# Nanobody design against a Clostridium scindens Hpt protein

The target was an Hpt (histidine phosphotransfer) domain-containing protein from Clostridium scindens, and the sequence used may be one domain of it.

Target sequence: MSVQEFYESIGVNYTDVLRRLGSEKFIEKYLKKMLDDGNYDILRQAVEKGDFPEAFRASHTLKGICLNLGLSTLSESSSMLTEELRDDPDGKKVRELFAKVEDDYKNITEGIRNILL

The site was mostly helical. It included a stretch of the target from Asp16 to Leu21, a face bearing Phe26, Tyr30 and several lysines, and a stretch from Thr61 to Leu69. The binder was a 120-residue nanobody (VHH), numbered here sequentially along the chain and not by an antibody scheme.

Starting nanobody: DVQLVESGGGLVQPGGSLRLSCAASGDGYVAAKEGWYRQAPGKQRELVATIIQQFPGVYADSVKGRFTISRDNAKNTVYLQMNSLRPEDTAVYYCNARTRGSNIEKTAYWGQGTLVTVSS

The two are predicted to dock like this:
């Protein structure tokens, strides 16, 4: 799978990502760093513990990473979770929104592995 | 409007070090990505290093392990620490930033450049 095919599979214009990140080689380096990023695991553990302030910080950071890398599916689901966590979060709603983040994260990271192999 | 000003270039011997600075100024400056490019005489401009707020820097293979990009958020300044300099690092170095301003996404800004000369 090419880098372009990956971004097209999630509805993103590859030319915009290329302009933003400089070159395909640099895009690949950032996508590799996404696989090593710890914010998803922090978020998952924080949601499990009910530590919603920590979950907010991790979700907000994950959203920022995804926006900068053009990972639109995960940026949208993490944004919805971030907004629920921002003020007076409902634990049931948090878990429902996290399930969407989890699905998007797994899909995104699988796609990235298919580029890098 | 946003302006980027590079400084810190100069003449250095091989094996030496320099630190480049890129100071950003302007209302509403919120960097999405910042980086350093270089252009040697007669060559195309090449990307040297980039930094995104949430990640450590990413580098061209030719400088990895020798150069470090960093950011001081309080000063809106991006640095390029260049160690173990080689004659092939001789170039004009430009900083570049892309912003996520309210109604203007993906606006790119360039500095005027700072000359680095590594003389054997």
């Amino acid at each position: 799978m090419s880098v372009q095919e990956f971004y097209e599979s999630i509805g993103v214009n590859y030319t915009d990502v290329l302009r933003r990140l400089g070159s395909e080689k640099f895009i690949e380096k950032y996508l590799k760093k996404m696989l090593d990023d710890g914010n998803y695991d922090i978020l998952r553990q924080a949601v499990e513990k009910g530590d919603f302030p920590e979950a907010f910080r991790a979700s907000h950071t994950l959203k920022g990473i995804c926006l900068n890398l053009g990972l639109s599916t995960l940026s949208e689901s993490s944004s919805m979770l971030t907004e629920e966590l921002r003020d007076d979060p409902d634990g049931k709603k948090v878990r429902e929104l996290f399930a969407k983040v989890e699905d998007d994260y797994k899909n995104i990271t699988e796609g990235i592995r298919n580029i890098l192999l | 409007d946003v302006q980027l000003v590079e400084s810190g270039g100069g003449l250095v011997q091989p094996g030496g070090s320099l630190r480049l600075s890129c100071a950003a100024s302007g209302d509403g400056y919120v960097a999405a990505k910042e980086g350093w490019y270089r252009q040697a005489p007669g060559k195309q401009r090449e990307l040297v290093a980039t930094i995104i707020q949430q990640f450590p820097g990413v580098y061209a293979d030719s400088v990895k392990g020798r150069f470090t990009i960093s950011r001081d958020n309080a000063k809106n300044t991006v640095y390029l620490q260049m160690n173990s300099l080689r004659p092939e690092d001789t170039a004009v170095y430009y900083c570049n930033a892309r912003t996520r301003g309210s109604n203007i996404e993906k606006t790119a800004y360039w500095g005027q450049g700072t000359l680095v000369t590594v003389s054997s």

All structures and binding effects described here were computed, and none was measured. Each candidate was made from, and compared with, the best design up to that point, called the reference.

## CDR3 and CDR1 near target Arg20 and Asn68

Arg98Phe + Arg100Gln, both in CDR3, gave a better predicted binder than the starting design. Binder Arg98 had lain against target Arg19 and Arg20, and the phenylalanine kept those contacts. Arg100 had grazed target Leu67 and Asn68, while the glutamine made no lasting contact in this model. Swapping a positive charge beside the arginines for a ring that can stack on them was a plausible benefit, but neither replacement was tested alone. The candidate became the reference.

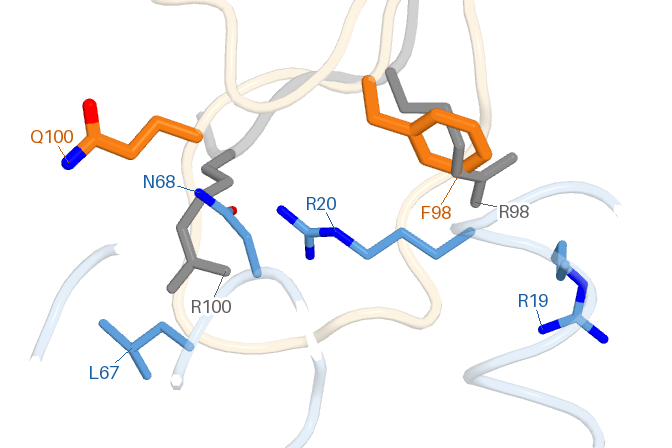
Arg98Phe + Arg100Gln near target Arg19, Arg20, Leu67 and Asn68, with old side chains in gray, new ones in orange and target residues in blue. Dashes in these pictures mark polar contacts in a single prediction; the text follows the consensus of the predictions, so the two can differ.

Ala32Thr in CDR1 left predicted binding about the same. Both side chains only brushed target Asn68, and binder Gln54 lost its contact with target Thr61. The added hydroxyl and methyl groups apparently fitted without finding anything useful to do, and the alanine stayed.

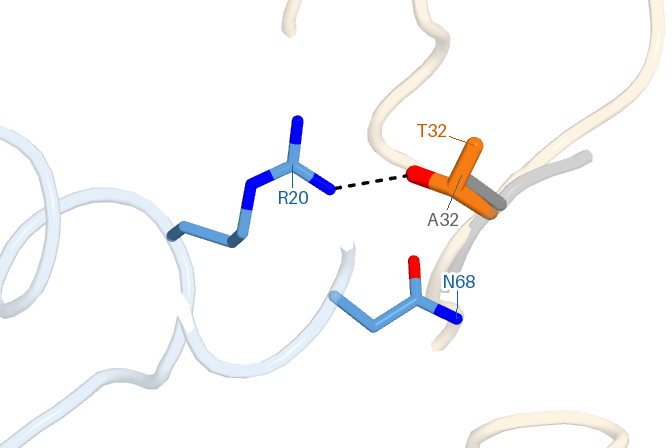
Ala32Thr with target Arg20 and Asn68.

## The Phe26 and Tyr30 face, and the Arg20 contact

With Val58Leu in CDR2, predicted binding was stronger. The valine had touched target Phe26, Lys29, Tyr30 and Lys33. The leucine kept all but Lys33, which binder Pro56 now met. Elsewhere, binder Thr50 lost a hydrogen bond to Tyr30, Phe55 drew away from target Asp37 and Leu69, and binder Lys64 came near the like-charged Lys29. The longer hydrophobic side chain may have fitted the aromatic surface well enough to outweigh these costs. Leu58 was carried forward.

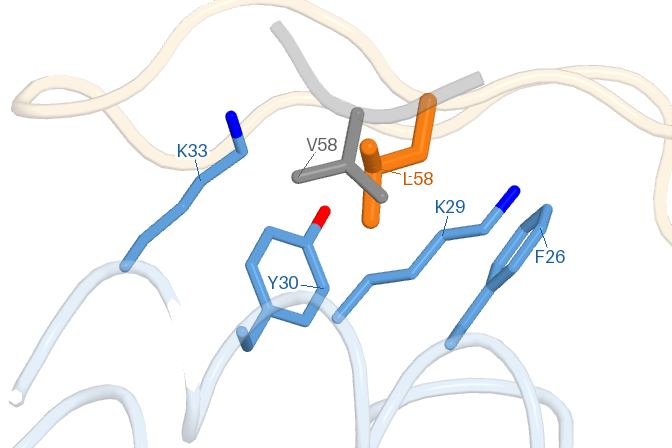
Val58Leu with target Phe26, Lys29, Tyr30 and Lys33.

Phe98Glu in CDR3 ranked far worse. The phenylalanine had rested on target Arg20, whereas the glutamate variant could not be placed on the target with confidence. An acid might seem a natural partner for arginine, but the result suggested that a broad packing surface mattered more here than opposite charge.

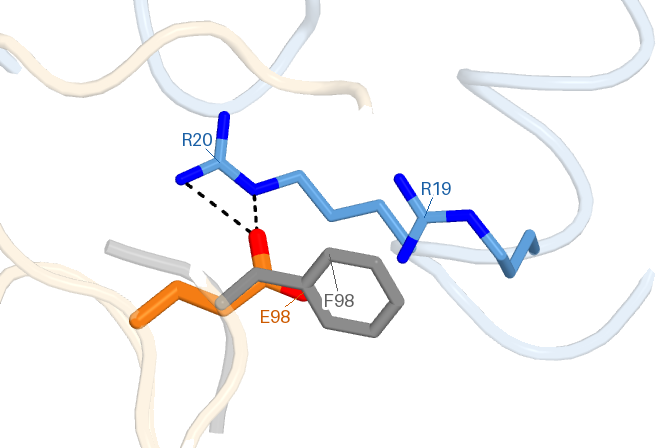
Phe98Glu with target Arg19 and Arg20.

Tyr59Leu in CDR2 made a much poorer predicted binder. The tyrosine had only skimmed target Phe26, yet the variant had no reliable binding mode. So slight a contact did not explain the loss.

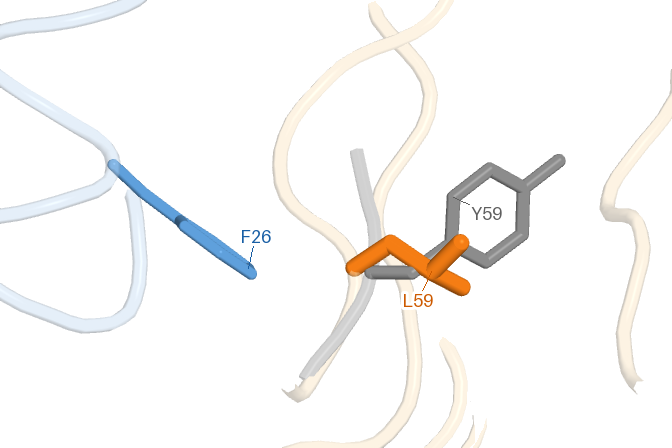
Tyr59Leu near target Phe26, with the variant laid onto the earlier design's pose.

For Phe55Val + Pro56Arg in CDR2, predicted binding was much weaker. Binder Phe55 had sat against target Tyr30, Lys33 and Ile65, with Pro56 also on Lys33, and the model found no convincing pose once they were replaced. The pair removed a large ring, freed a constrained backbone and put a positive charge near a lysine. Any of these could have contributed.

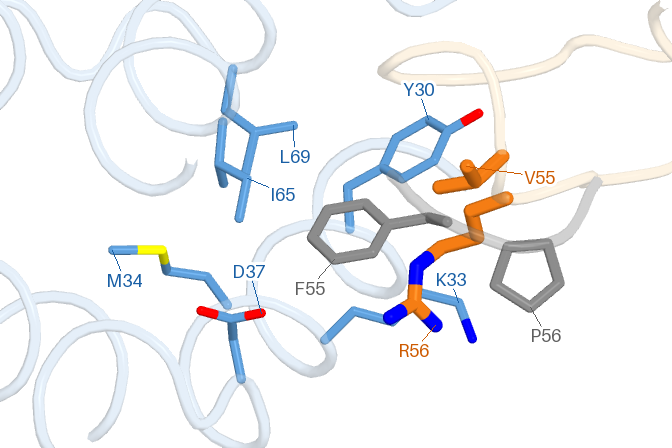
Phe55Val + Pro56Arg near target Tyr30, Lys33 and Ile65, with the variant laid onto the earlier design's pose.

## CDR1 and CDR3 beside the Arg20 and Asn68 helices

Ala32His in CDR1 was predicted to be very harmful. In the current reference, the alanine lay against target Asn68 and made a backbone hydrogen bond to it. With histidine, the binder's placement became uncertain. Since threonine had been tolerated earlier, the position probably had room for a small side chain but not for a ring.

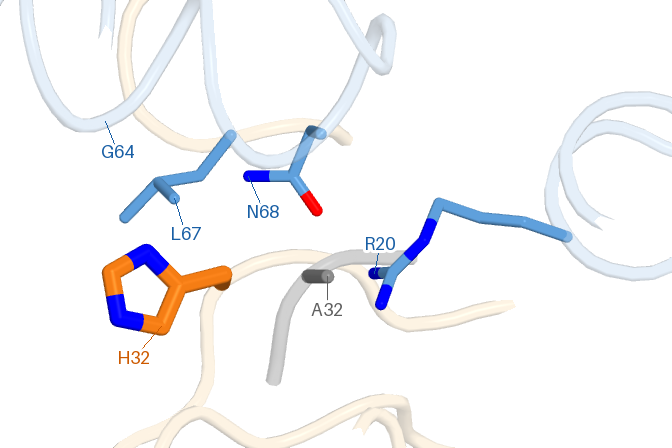
Ala32His with target Arg20, Gly64, Leu67 and Asn68.

Thr107Gln in CDR3 was predicted to be harmless but no improvement. Neither residue kept steady contact with the target. Elsewhere, binder Lys33 reached target Leu21, Phe55 reached Asp37 and the Tyr59 backbone bonded to Lys29, while Pro56 left target Lys33. These shifts brought no net gain, and Thr107 was retained.

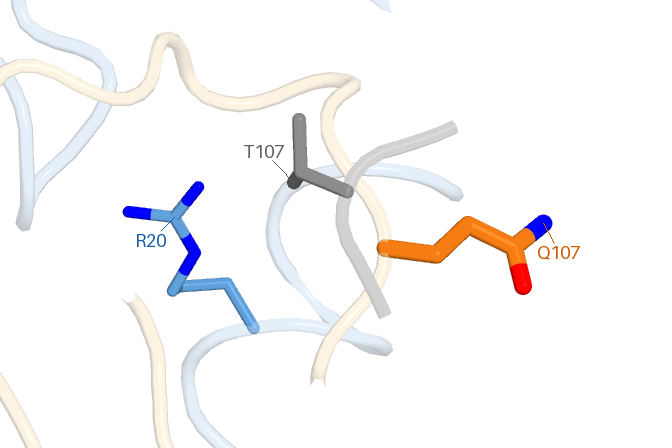
Thr107Gln with target Arg20.

Phe98Leu in CDR3 gave a far poorer predicted binder. The ring's contact with target Arg20 gave way to a complex that could not be modelled confidently. Hydrophobicity alone thus seemed insufficient. Phenylalanine and the original arginine both end in flat groups that can stack on a guanidinium, which may be why they supported a pose where leucine and glutamate did not.

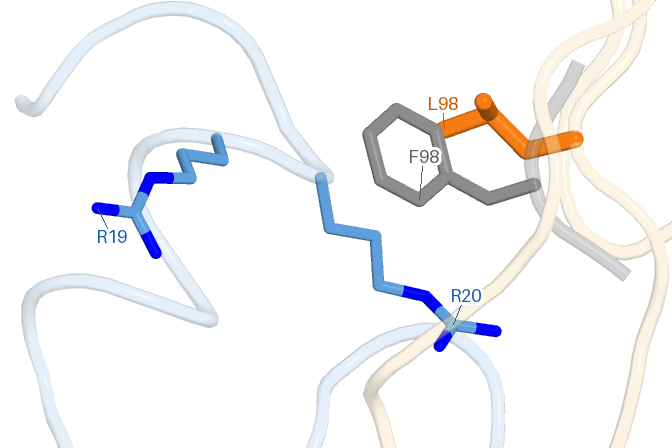
Phe98Leu with target Arg19 and Arg20.

## The CDR2 tip at target Tyr30, Lys33 and Ile65

Phe55Leu ranked much worse than the reference. The phenylalanine had spanned target Tyr30, Lys33 and Ile65, but the leucine variant found no dependable position. Leucine is also hydrophobic, so the ring's size and flat shape were probably what suited this surface.

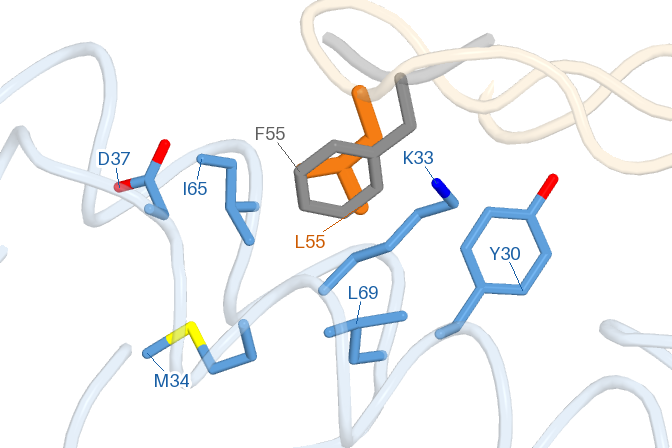
Phe55Leu with target Tyr30, Lys33, Met34 and Ile65.

Under Phe55Ser, predicted binding was far weaker, and no trustworthy pose emerged. A small polar side chain would be expected to leave most of the ring's space beside target Tyr30 and Ile65 empty.

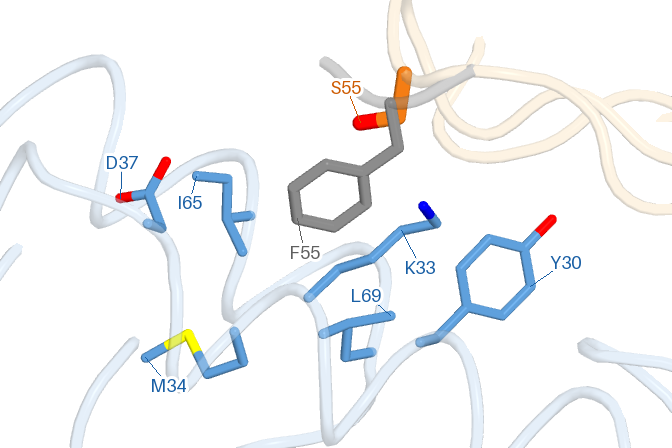
Phe55Ser near target Tyr30, Lys33 and Ile65, with the variant laid onto the earlier design's pose.

Pro56Tyr was predicted to be strongly harmful. The proline had leaned on target Lys33, and the tyrosine variant docked without confidence. Proline may have held the turn that presented binder Phe55, or there may have been too little room for a large side chain.

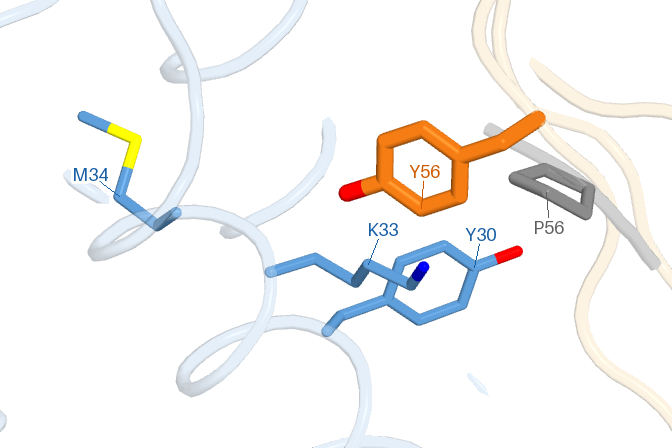
Pro56Tyr with target Tyr30, Lys33 and Met34.

## Around the Asp16 to Leu21 helix

Lys33Ser in the binder's CDR1 produced a better predicted binder. The lysine had pressed against target Arg20 and hydrogen-bonded to its backbone, and the serine preserved that bond with a much shorter side chain. Binder Ala32 now also met Arg20, while Thr50 traded packing on target Tyr30 for a hydrogen bond to it. Removing bulk and positive charge beside an arginine probably let CDR1 settle more comfortably. This candidate became the reference.

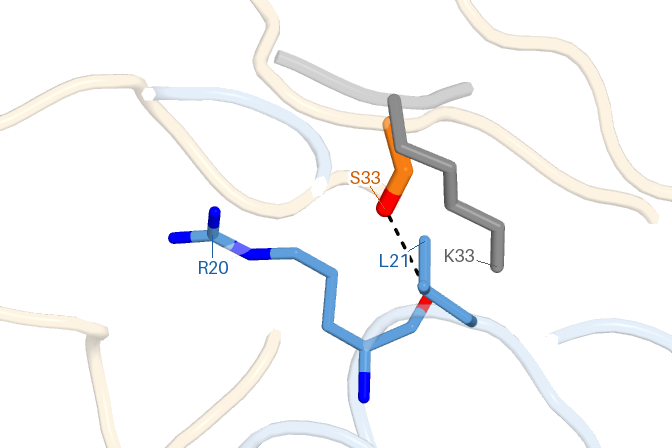
Binder Lys33Ser with target Arg20 and Leu21.

Ile104Val + Lys106Arg in CDR3 ranked worse. The isoleucine had covered target Asp16, Val17, Arg20 and Gly70, whereas the valine just reached Arg20. Lys106 had grazed target Arg19, and the arginine held no consistent contact. Binder Gln54 also lost its hydrogen bond to target Asn68. The reduced packing at position 104 was the likelier cause, although the replacements were not separated.

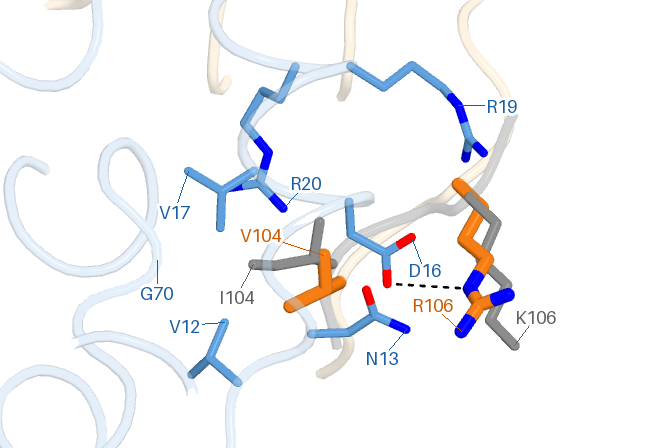
Ile104Val + Lys106Arg with target Asp16, Val17, Arg19, Arg20 and Gly70.

## CDR2 from target Phe26 to Asn68

Tyr59Ala was predicted to be helpful. Like the tyrosine, the alanine had only marginal contact with target Phe26, and binder Thr50's hydrogen bond to target Tyr30 was now a backbone one. The contacts did not explain why alanine helped when leucine, in an earlier reference, had done so poorly. An indirect effect on the shape of CDR2 was possible. Ala59 was carried forward.

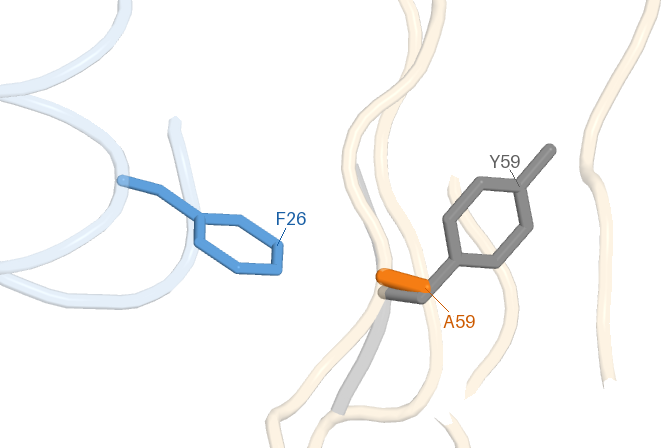
Tyr59Ala with target Phe26.

Phe55Ser, applied to this new reference, again gave a much poorer predicted binder. The ring had still been seated on target Tyr30, Lys33 and Ile65, and without it the pose was unreliable. The gains at binder positions 33 and 59 evidently could not compensate.

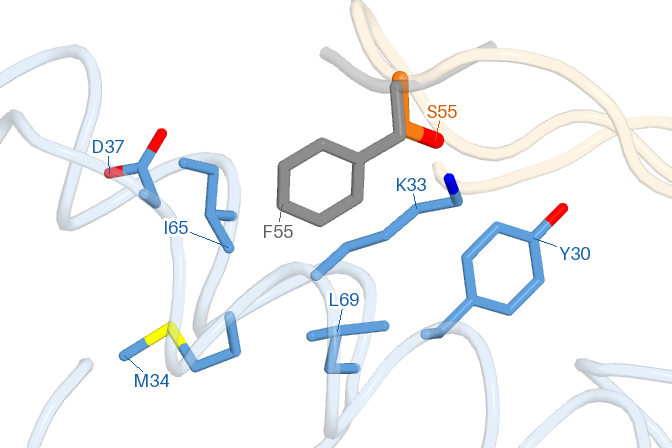
Phe55Ser near target Tyr30, Lys33 and Ile65, with the variant laid onto the pose of the design it came from.

Gln53Ser made little difference to predicted binding. Both residues sat at the fringe of target Asn68, so the glutamine's length seemed to contribute little. The reference was unchanged.

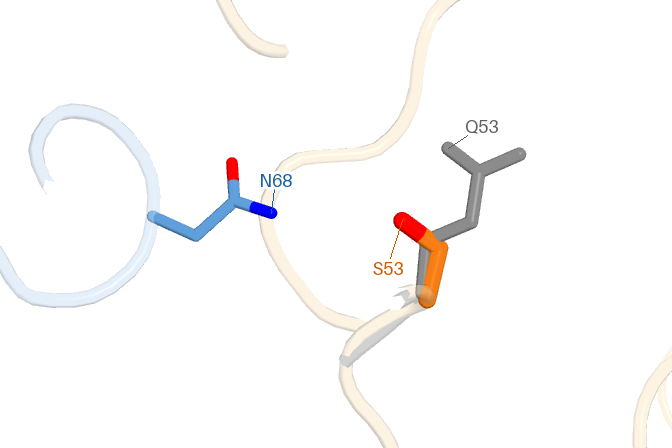
Gln53Ser with target Asn68.

Tyr29Ser + Pro56Phe, in CDR1 and CDR2 respectively, ranked far worse. Binder position 29 had no stable target contact before or after. Phe56 packed against target Tyr30 and Lys33, which the proline had only brushed in this reference, and made a backbone hydrogen bond to Tyr30. Binder Thr50 also gained a hydrogen bond to Tyr30. However, binder Ala32 lost target Arg20 and Asn68, and Ser33 lost its bond to the Arg20 backbone. New CDR2 contacts apparently came at the expense of CDR1. The earlier Pro56Tyr result made position 56 the suspect, but Tyr29Ser could also have disturbed its own loop.

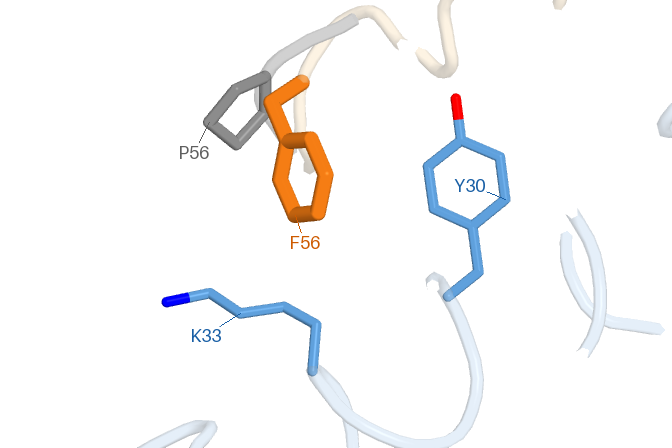
Pro56Phe with target Tyr30 and Lys33.

With Ile52Tyr, predicted binding was much weaker. The isoleucine had nestled among target Tyr30, Asn68 and Leu69, and the tyrosine variant yielded no credible complex. A longer, rigid ring with a hydroxyl was probably too much for this space between the helices.

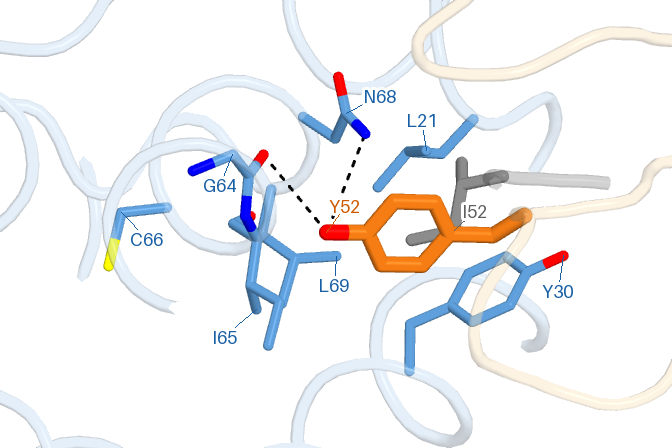
Ile52Tyr with target Tyr30, Ile65, Asn68 and Leu69.

## The whole interface

The best design overall was the Tyr59Ala candidate, carrying Lys33Ser + Val58Leu + Tyr59Ala + Arg98Phe + Arg100Gln. It ranked far better than the starting nanobody, and its interface was predicted with confidence.

Final nanobody: DVQLVESGGGLVQPGGSLRLSCAASGDGYVAASEGWYRQAPGKQRELVATIIQQFPGLAADSVKGRFTISRDNAKNTVYLQMNSLRPEDTAVYYCNAFTQGSNIEKTAYWGQGTLVTVSS

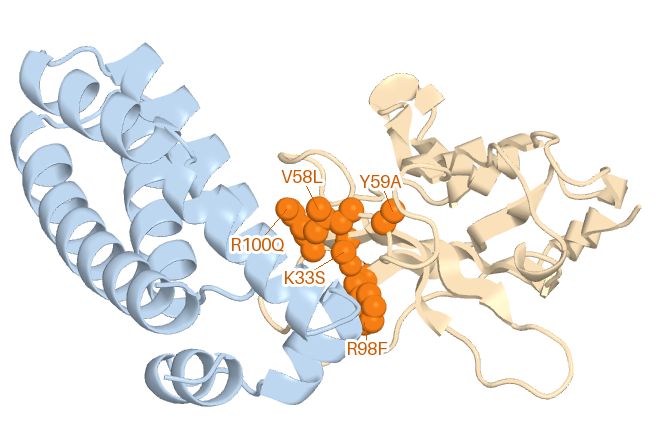
The final complex, with the target in pale blue, the binder in pale orange and side chains that differ from the start as orange spheres.

On the target's Phe26 and Tyr30 face, the predictions favored close hydrophobic packing. They called for an aromatic ring at binder position 55 against target Tyr30, Lys33 and Ile65, a compact isoleucine at 52, and leucine over valine at 58. Binder Leu47 and Thr50 also covered Phe26, and Asp61 formed a salt bridge with target Lys25. Proline was preferred at 56 and alanine at 59, the latter for unclear reasons.

Around target Arg19 and Arg20, the predictions favored a flat, uncharged phenylalanine at binder position 98, a small residue at 32 and a short hydrogen-bonding serine at 33. Isoleucine at 104 appeared worth keeping. Target Asn68 took hydrogen bonds from binder Gln54 and Gln100 in the final model, while positions 53 and 107 tolerated the polar alternatives tried.

The changes to avoid, by these predictions, were smaller non-aromatic side chains at 55, glutamate or leucine at 98, leucine at 59, and bulky rings at 32, 52 or 56. Outside the positions that already held a useful ring, added bulk offered no predicted gain beyond the modest step from valine to leucine at 58.